# Mutating a minibinder against a hemerythrin-like protein

The target was a hemerythrin-like domain-containing protein from Rhodospirillales, possibly a single domain of it: MKNLQFFVPRSGKINVDKIDHDHDTIVAALDDVRKNIDNPEYRTVKKAREVGNLLLAHFKDEERLMSDYNYPYLHQHMVHHDQSLGTVYRILGECELRDQIGIEELRDLFRILIDDIFSADMAFSNYVLDRKRS

The starting design was an 85-residue minibinder: MPRRLTRREAFDVYYAAMRVLIEFDLDYYFDPDFDDEQARAMIRSAAANYRSVDRFFSRHPGRSSDFYREKFSEFYRALIRLLRA

A model of the two together, with the target as the first chain:
């Protein structure tokens, strides 16, 4: 069996509306690229670049929110974001040079998002929840 | 016995357990229709890890423990649905 659909599982909900919305937007855009991977009329590599731009915007959204909450690990999180974006842009740049993107590159982009959700974003969610209930 | 975990301590336990799952190909865990014997074996191993982690958090109640316990429980329920498919 081969799983081709991308989605954010319920256990990945951060319970910060803007962040959860961004995650859903990115995954929907990534899955739209996947659905069209073999469609020559679909500008697949260009659309994958747009997913990368959504990730950049999302990381900036997170950093703004973390700053607003005085999140103590903001700078560590920003370093992680920079490393992730470096990987994203390397993948996309190689795909653009070859004018070709396959399912494995899409899975690499998805993994970057999932790693952010279940590690760094989850810790921020806990921090926000704790302050709201104090 | 029920010392509260700090946010850092609770996160460290949660992440150590999730890191094992993140090391596997996560799209196998999140496909409700997959039926791959190797992936099912990995999910059984993750389910066993969940029970260990859940037991640990139950011995240290508190806001952070409850938060990560619930998040891991949501993940566990998704894993169990995959095993029953």
């Amino acid at each position: 069996m081969k799983n081709l659909q991308f989605f954010v599982p319920r256990s990945g909900k951060i319970n910060v509306d803007k962040i959860d919305h961004d995650h859903d937007t990115i995954v929907a855009a990534l899955d739209d690229v996947r659905k069209n991977i073999d469609n020559p009329e679909y500008r697949t590599v260009k659309k994958a670049r747009e997913v990368g731009n959504l990730l950049l915007a999302h990381f900036k959204d997170e950093e703004r929110l973390m700053s607003d909450y005085n999140y103590p690990y903001l700078h560590q999180h920003m370093v992680h974001h920079d490393q992730s974006l470096g990987t994203v842009y390397r993948i996309l740049g190689e795909c653009e040079l070859r004018d070709q993107i396959g399912i494995e590159e899409l899975r690499d982009l998805f993994r970057i998002l999932i790693d952010d959700i279940f590690s760094a974003d989850m810790a921020f969610s806990n921090y926000v929840l704790d302050r709201k209930r104090s | 016995m029920p010392r509260r975990l700090t946010r850092r301590e609770a996160f460290d336990v949660y992440y150590a357990a999730m890191r094992v799952l993140i090391e596997f190909d996560l799209d196998y865990y999140f496909d409700p229709d997959f039926d791959d014997e190797q992936a099912r074996a990995m999910i059984r191993s993750a389910a066993a890890n969940y029970r260990s982690v859940d037991r640990f958090f139950s011995r240290h109640p508190g806001r952070s423990s409850d938060f990560y316990r619930e998040k891991f429980s949501e993940f566990y329920r998704a894993l169990i649905r995959l095993l029953r498919a």

The site combined the target's N-terminal stretch, M1 to K13, with a helical surface running from I103 to R133. Both mixed hydrophobic and charged side chains. Every structure and outcome here was computed, and none was confirmed by experiment.

Each variant was compared with the template, the best design up to that point. The first template was the starting design, which the model could not place reliably on the target.

## Variant 1: E23D and F67M

E23D shortened an acid in binder helix 1, and F67M replaced a ring in helix 3 with a flexible chain. Neither original residue had defined contacts. The variant was predicted to bind less strongly than the template. It too lacked a reliable placement, so contacts could not explain the difference.

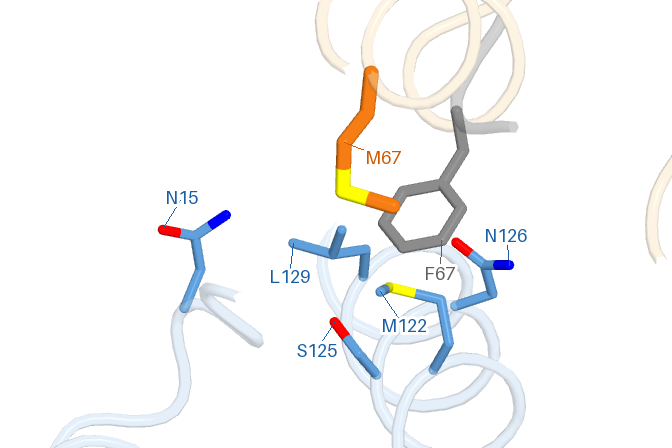
F67M near target M122, S125, N126 and L129, with the old side chain gray, the new one orange and target residues blue. Each close-up shows one of several predicted models, with close polar atoms joined by dashes; the text follows the consensus of the predictions, so the two can differ.

## Variant 2: F11M and E23I

F11M removed a ring and E23I a charge, both in helix 1 and without known target partners. Per the model, the pair probably impaired recognition of the target. The binding mode stayed unresolved, offering no structural reason.

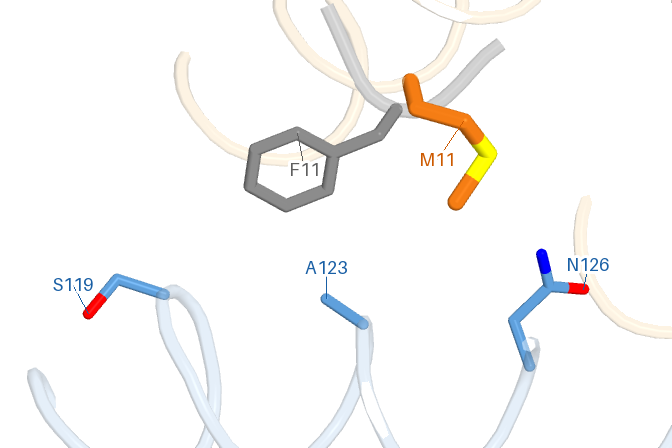
F11M beside target S119, A123 and N126.

## Variant 3: M18I

M18I put a β-branched side chain in helix 1, where the methionine's contacts were undetermined. The variant was dropped, with binding predicted to be worse. Isoleucine is stiffer and less helix-friendly than methionine, but without a dependable complex that explanation remained a guess.

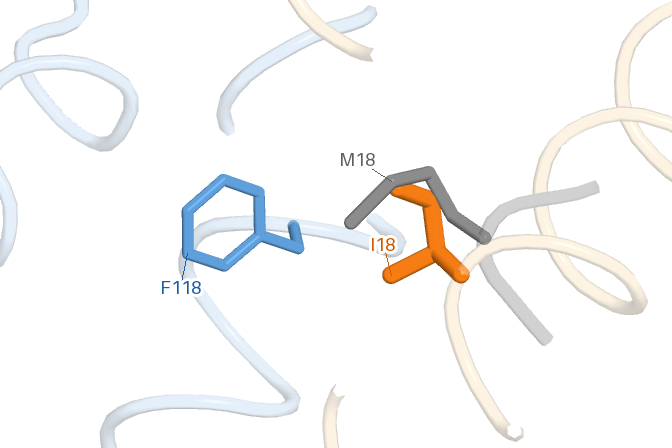
M18I next to target F118.

## Variant 4: Y15V and L83P

Y15V shrank a helix 1 side chain, and L83P put proline in the binder's C-terminal tail. Neither old residue had assignable contacts. The modelled effect on binding was a probable improvement, and this became the template.

A credible complex now appeared. V15 grazed target F118 and S119, and P83 brushed target L4. Such light contacts did not explain the gain.

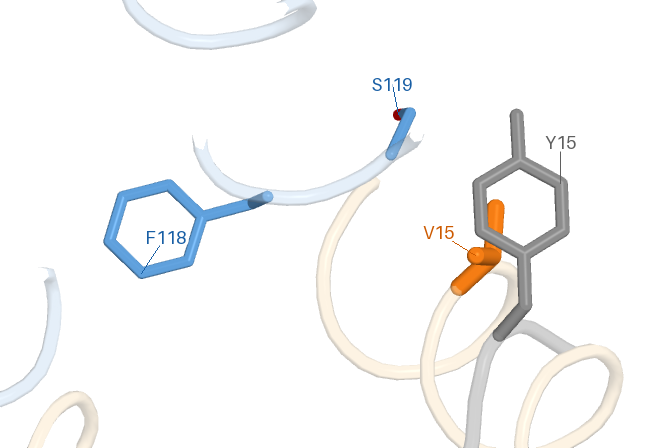
Y15V with target F118 and S119.

## Variant 5: Y68M and L82M

Y68M replaced a helix 3 tyrosine resting on target M122 and N126, while L82M changed a tail leucine lying against target F7. Against the template, the variant lost heavily on predicted affinity. Its placement became uncertain. Flexible methionines may have filled these spots less well, though their effects could not be separated.

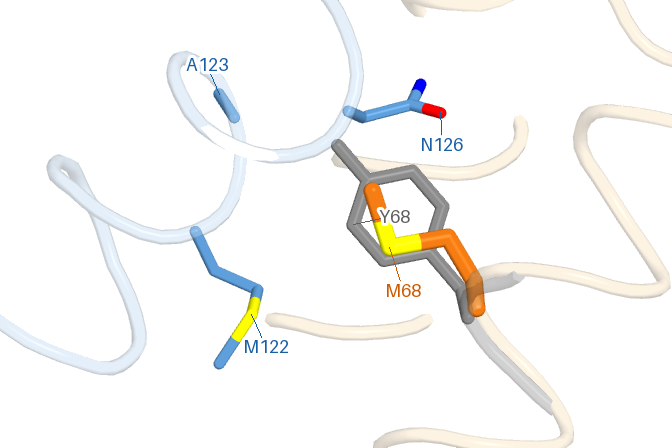
Y68M near target M122, A123 and N126, with the designs superimposed.

## Variant 6: V15Y

V15Y restored tyrosine where valine lightly touched target F118 and S119, leaving P83 in place. With this mutation, the modelled complex seemed more loosely bound, and no clear binding mode survived. Valine therefore appeared to have contributed to variant 4, at least in that sequence background.

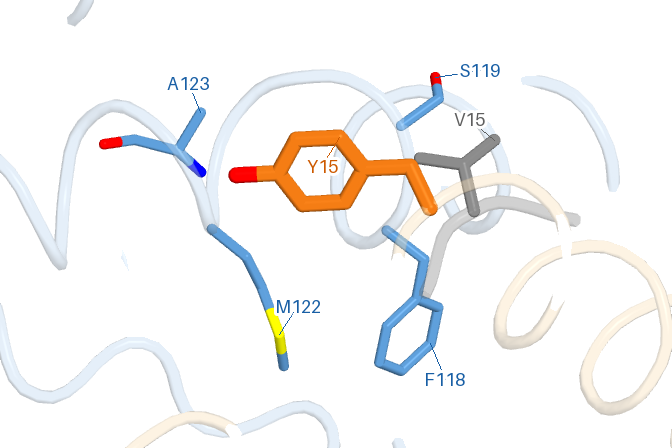
V15Y among target F118, S119, M122 and A123.

## Variant 7: Y68R

Y68R changed only the tyrosine that lay on target M122 and N126. Predicted binding was much weaker than the template's, and the model no longer settled on a position. Together with variant 5, this suggested that a flat ring suited the surface better than a long flexible chain.

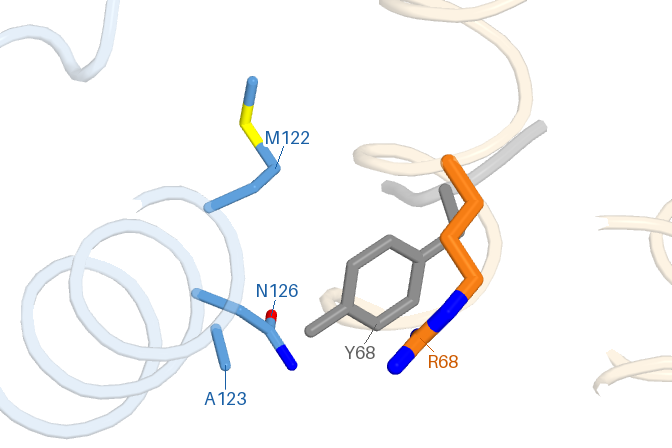
Y68R near target M122, A123 and N126, with the designs superimposed.

## Variant 8: F67V

F67V cut back a helix 3 ring that covered target M122, S125, N126 and L129. According to the model, recognition was probably severely impaired. No trustworthy complex remained. Valine was presumably too short to span this patch, and it is also a poor helix former.

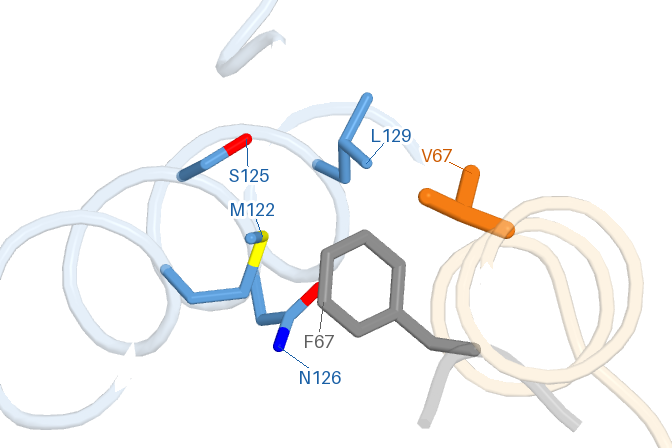
F67V facing target M122, S125, N126 and L129.

## Variant 9: M18I and Y29L

M18I altered a methionine touching target F118. Y29L, further along helix 1, removed a tyrosine that contacted target Q5, F6 and R34 and hydrogen-bonded to target D31 and R34. The variant was dropped for far worse predicted binding, and it could not be placed reliably. M18I had already been unfavorable alone, so the cost of losing the ring at 29 was unclear.

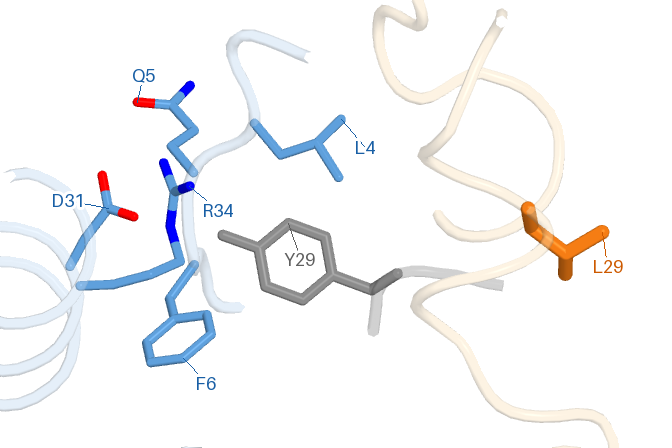
Y29L near target Q5, F6, D31 and R34, with the designs superimposed.

## Variant 10: F11Y and I22M

F11Y added a hydroxyl to a ring lying on target S119 and A123. I22M changed a helix 1 residue nestled against target I114 and F118. The computed verdict was a probable large impairment, with no dependable binding mode. Either a crowded hydroxyl or a floppier hydrophobic chain could have been responsible.

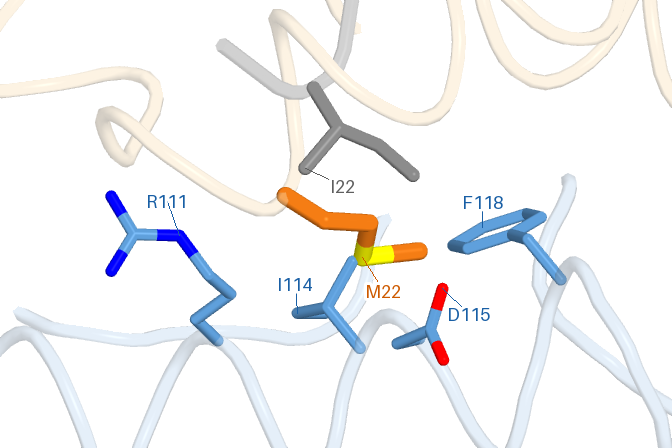
I22M near target I114 and F118, with the designs superimposed.

## Variant 11: A78E

A78E lengthened a helix 3 alanine that only just reached target P9. The variant beat the template on predicted affinity and replaced it.

E78 lay against target P9 and R10 and hydrogen-bonded to the backbone of R10 and S11, as well as the S11 side chain. Carboxylates readily accept bonds from exposed backbone amides, which likely anchored this segment. Elsewhere, binder Y28 met target K2, while binder D27 lost its salt bridge to target R107 and binder Y29 left target Q5 and F6.

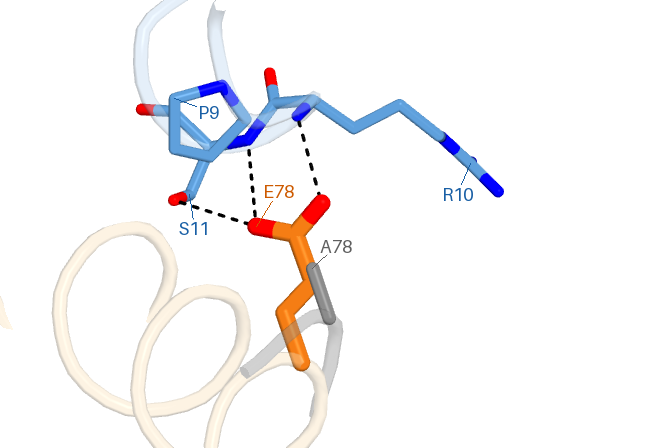
A78E with target P9, R10 and S11.

## Variant 12: Y14V and Y28D

Y14V shortened a helix 1 tyrosine resting on target F118 and M122. Y28D replaced another that touched target K2 and shared a backbone hydrogen bond with it. The predicted complex seemed far more loosely bound, and its geometry was uncertain. Lost aromatic surface was a plausible cause, but neither mutation was tested alone.

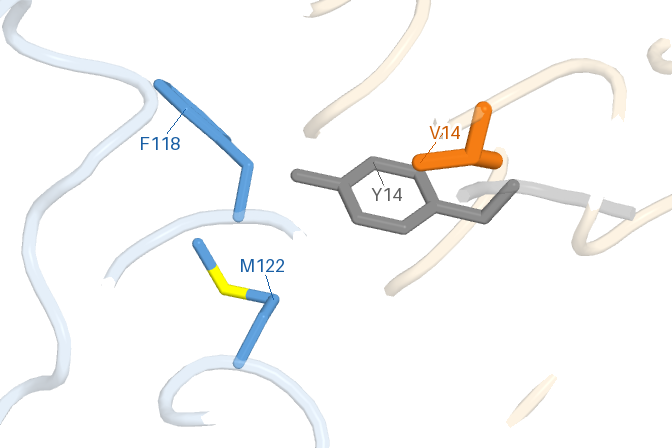
Y14V near target F118 and M122, with the designs superimposed.

## Variant 13: F30W and F75V

F30W enlarged a helix 1 ring set against target L4, F6 and R107. F75V shrank a helix 3 ring touching target P9 and F118. The variant was expected to bind much less strongly than the template and had no convincing placement. Crowding at 30, a cavity at 75, or both might have accounted for this.

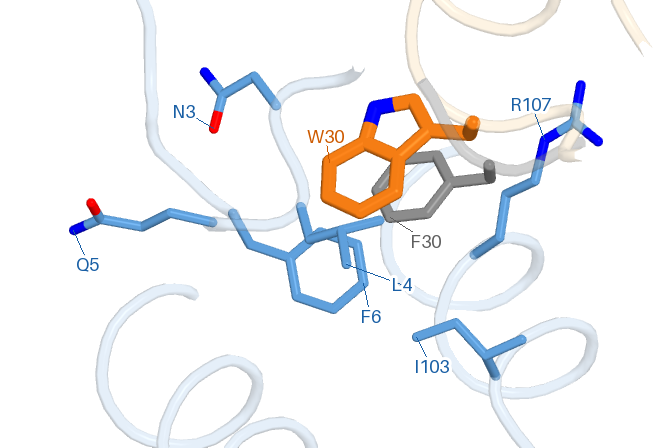
F30W among target L4, F6, I103 and R107.

## Variant 14: F30M

F30M swapped the ring contacting target L4, F6 and R107 for a slender chain. The model indicated that this probably impaired recognition.

M30 kept target F6 and R107 and reached F110, but lost L4. Binder L26 gained a backbone hydrogen bond with target R107, and binder Y28 left target K2. Methionine apparently filled this hydrophobic corner less well than phenylalanine.

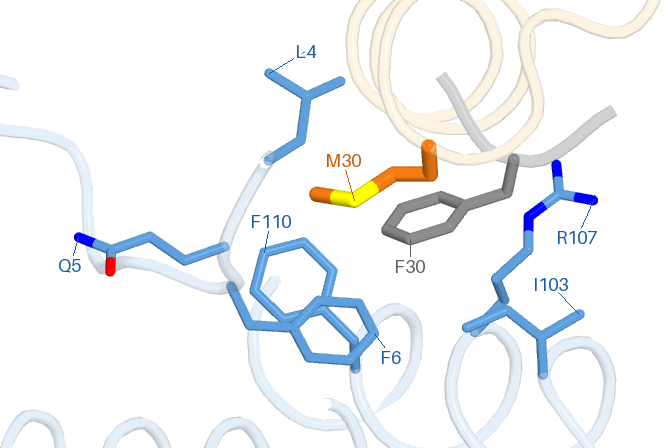
F30M among target L4, F6, R107 and F110.

## Variant 15: R7K

R7K changed a helix 1 arginine that formed a salt bridge with target D130. Predicted binding showed no real gain or loss, and the template stayed. K7 made the same bridge, suggesting that positive charge mattered more than the group carrying it. Binder Y28 lost touch with target K2 at no evident cost.

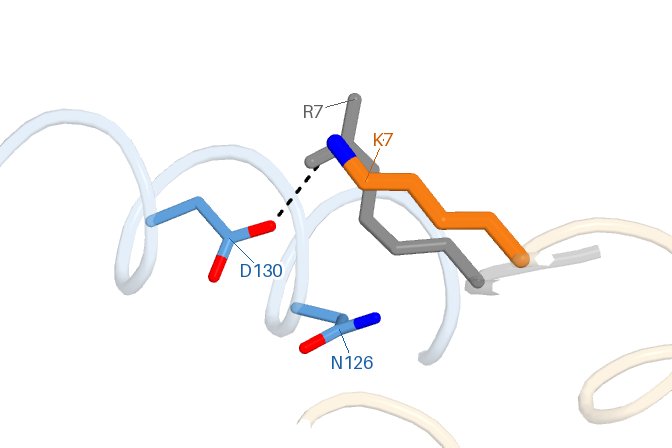
R7K beside target N126 and D130.

## Variant 16: V15Y and D25F

V15Y enlarged a valine now resting on target S119. D25F replaced a helix 1 aspartate with no consistent target partner. The prediction was a probable large improvement, and both mutations were carried forward.

F25 settled against target F7 and F110, while Y15 touched target S119 and hydrogen-bonded to D115. Binder Y14 gained a hydrogen bond to the target F118 backbone, F30 a backbone bond with target R107, and R63 contact with target D130. Binder R19 lost its links to target D115 and S119.

Burying a ring among target phenylalanines was a plausible source of the gain. However, D25F was never tried alone, and Y15, unfavorable in variant 6, may have behaved differently alongside F25 and E78.

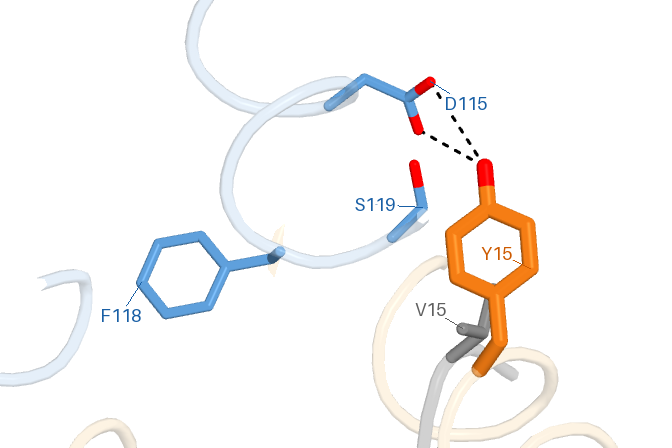
V15Y with target D115, F118 and S119.

## Variant 17: M18P and F75M

M18P put proline within helix 1, where methionine lay on target F118. F75M replaced the ring contacting target P9 and F118. On predicted affinity, the variant lost to the template by a wide margin.

P18 hardly reached target F118, M75 lost target P9, and binder Y15 lost its bond to target D115. New contacts, including binder L79 on target P9, did not compensate. Thinner packing and a proline-strained helix were both possible causes.

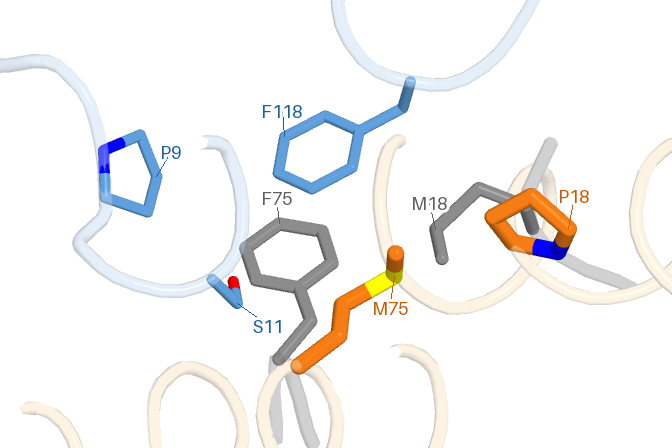
F75M and M18P near target P9, S11 and F118.

## Variant 18: Y29F

Y29F removed the hydroxyl from a tyrosine that by now only skimmed target M1 and L4. The modelled complex seemed more tightly bound, and the mutation was kept.

F29 sat against target L4, F6, F7 and F110, and its backbone hydrogen-bonded to that of target K2. Binder E23 and D27 gained salt bridges to target R107, although binder F30 lost target L4 and its backbone bond with R107. Without a polar tip, the ring could probably enter the hydrophobic cluster more easily.

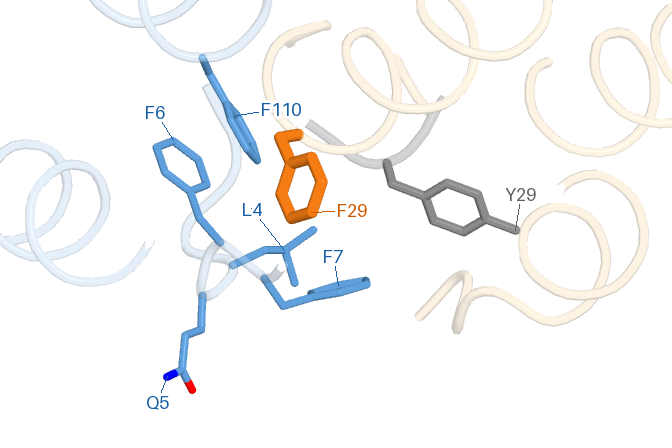
Y29F among target L4, F6, F7 and F110, with the designs superimposed.

## The resulting design

Variant 18 was the best overall, with a confidently modelled interface and far better predicted binding than the start. It carried D25F, Y29F, A78E and L83P, with position 15 back at tyrosine.

Its sequence was: MPRRLTRREAFDVYYAAMRVLIEFFLDYFFDPDFDDEQARAMIRSAAANYRSVDRFFSRHPGRSSDFYREKFSEFYRELIRLPRA

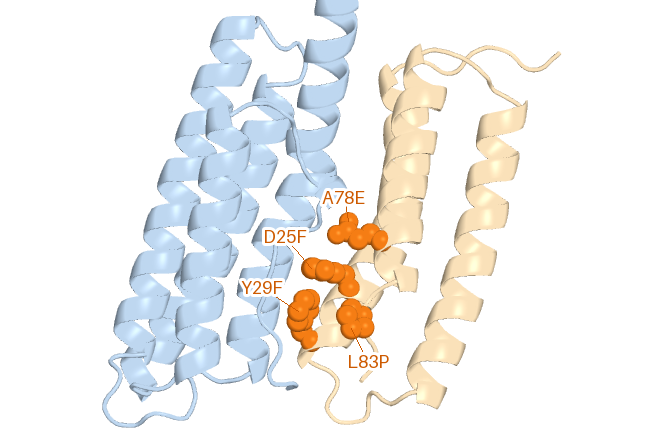
The final complex, with the target pale blue, the binder pale orange and side chains differing from the start as orange spheres.

## What this target wanted from a binder

The predictions favored broad hydrophobic coverage. Binder F25, F29 and F30, with L26, engaged the cluster around target F6, F7 and F110. Binder Y14, M18, I22 and F75 surrounded target F118, F11 covered target S119 and A123, and F67 and Y68 lay around target N126. Single mutations supported phenylalanine at 29, 30 and 67, tyrosine at 68 and methionine at 18. Evidence for 11, 14, 22, 25 and 75 came only from paired changes.

At the edges, the predictions favored glutamate at binder 78 for the target R10–S11 backbone, and accepted arginine or lysine at 7 opposite target D130. Binder E23 and D27 complemented target R107, while the preference at 15 depended on context.

The models argued against trading contacting rings for smaller or flexible chains, keeping a hydroxyl at 29, or placing isoleucine, and possibly proline, at 18.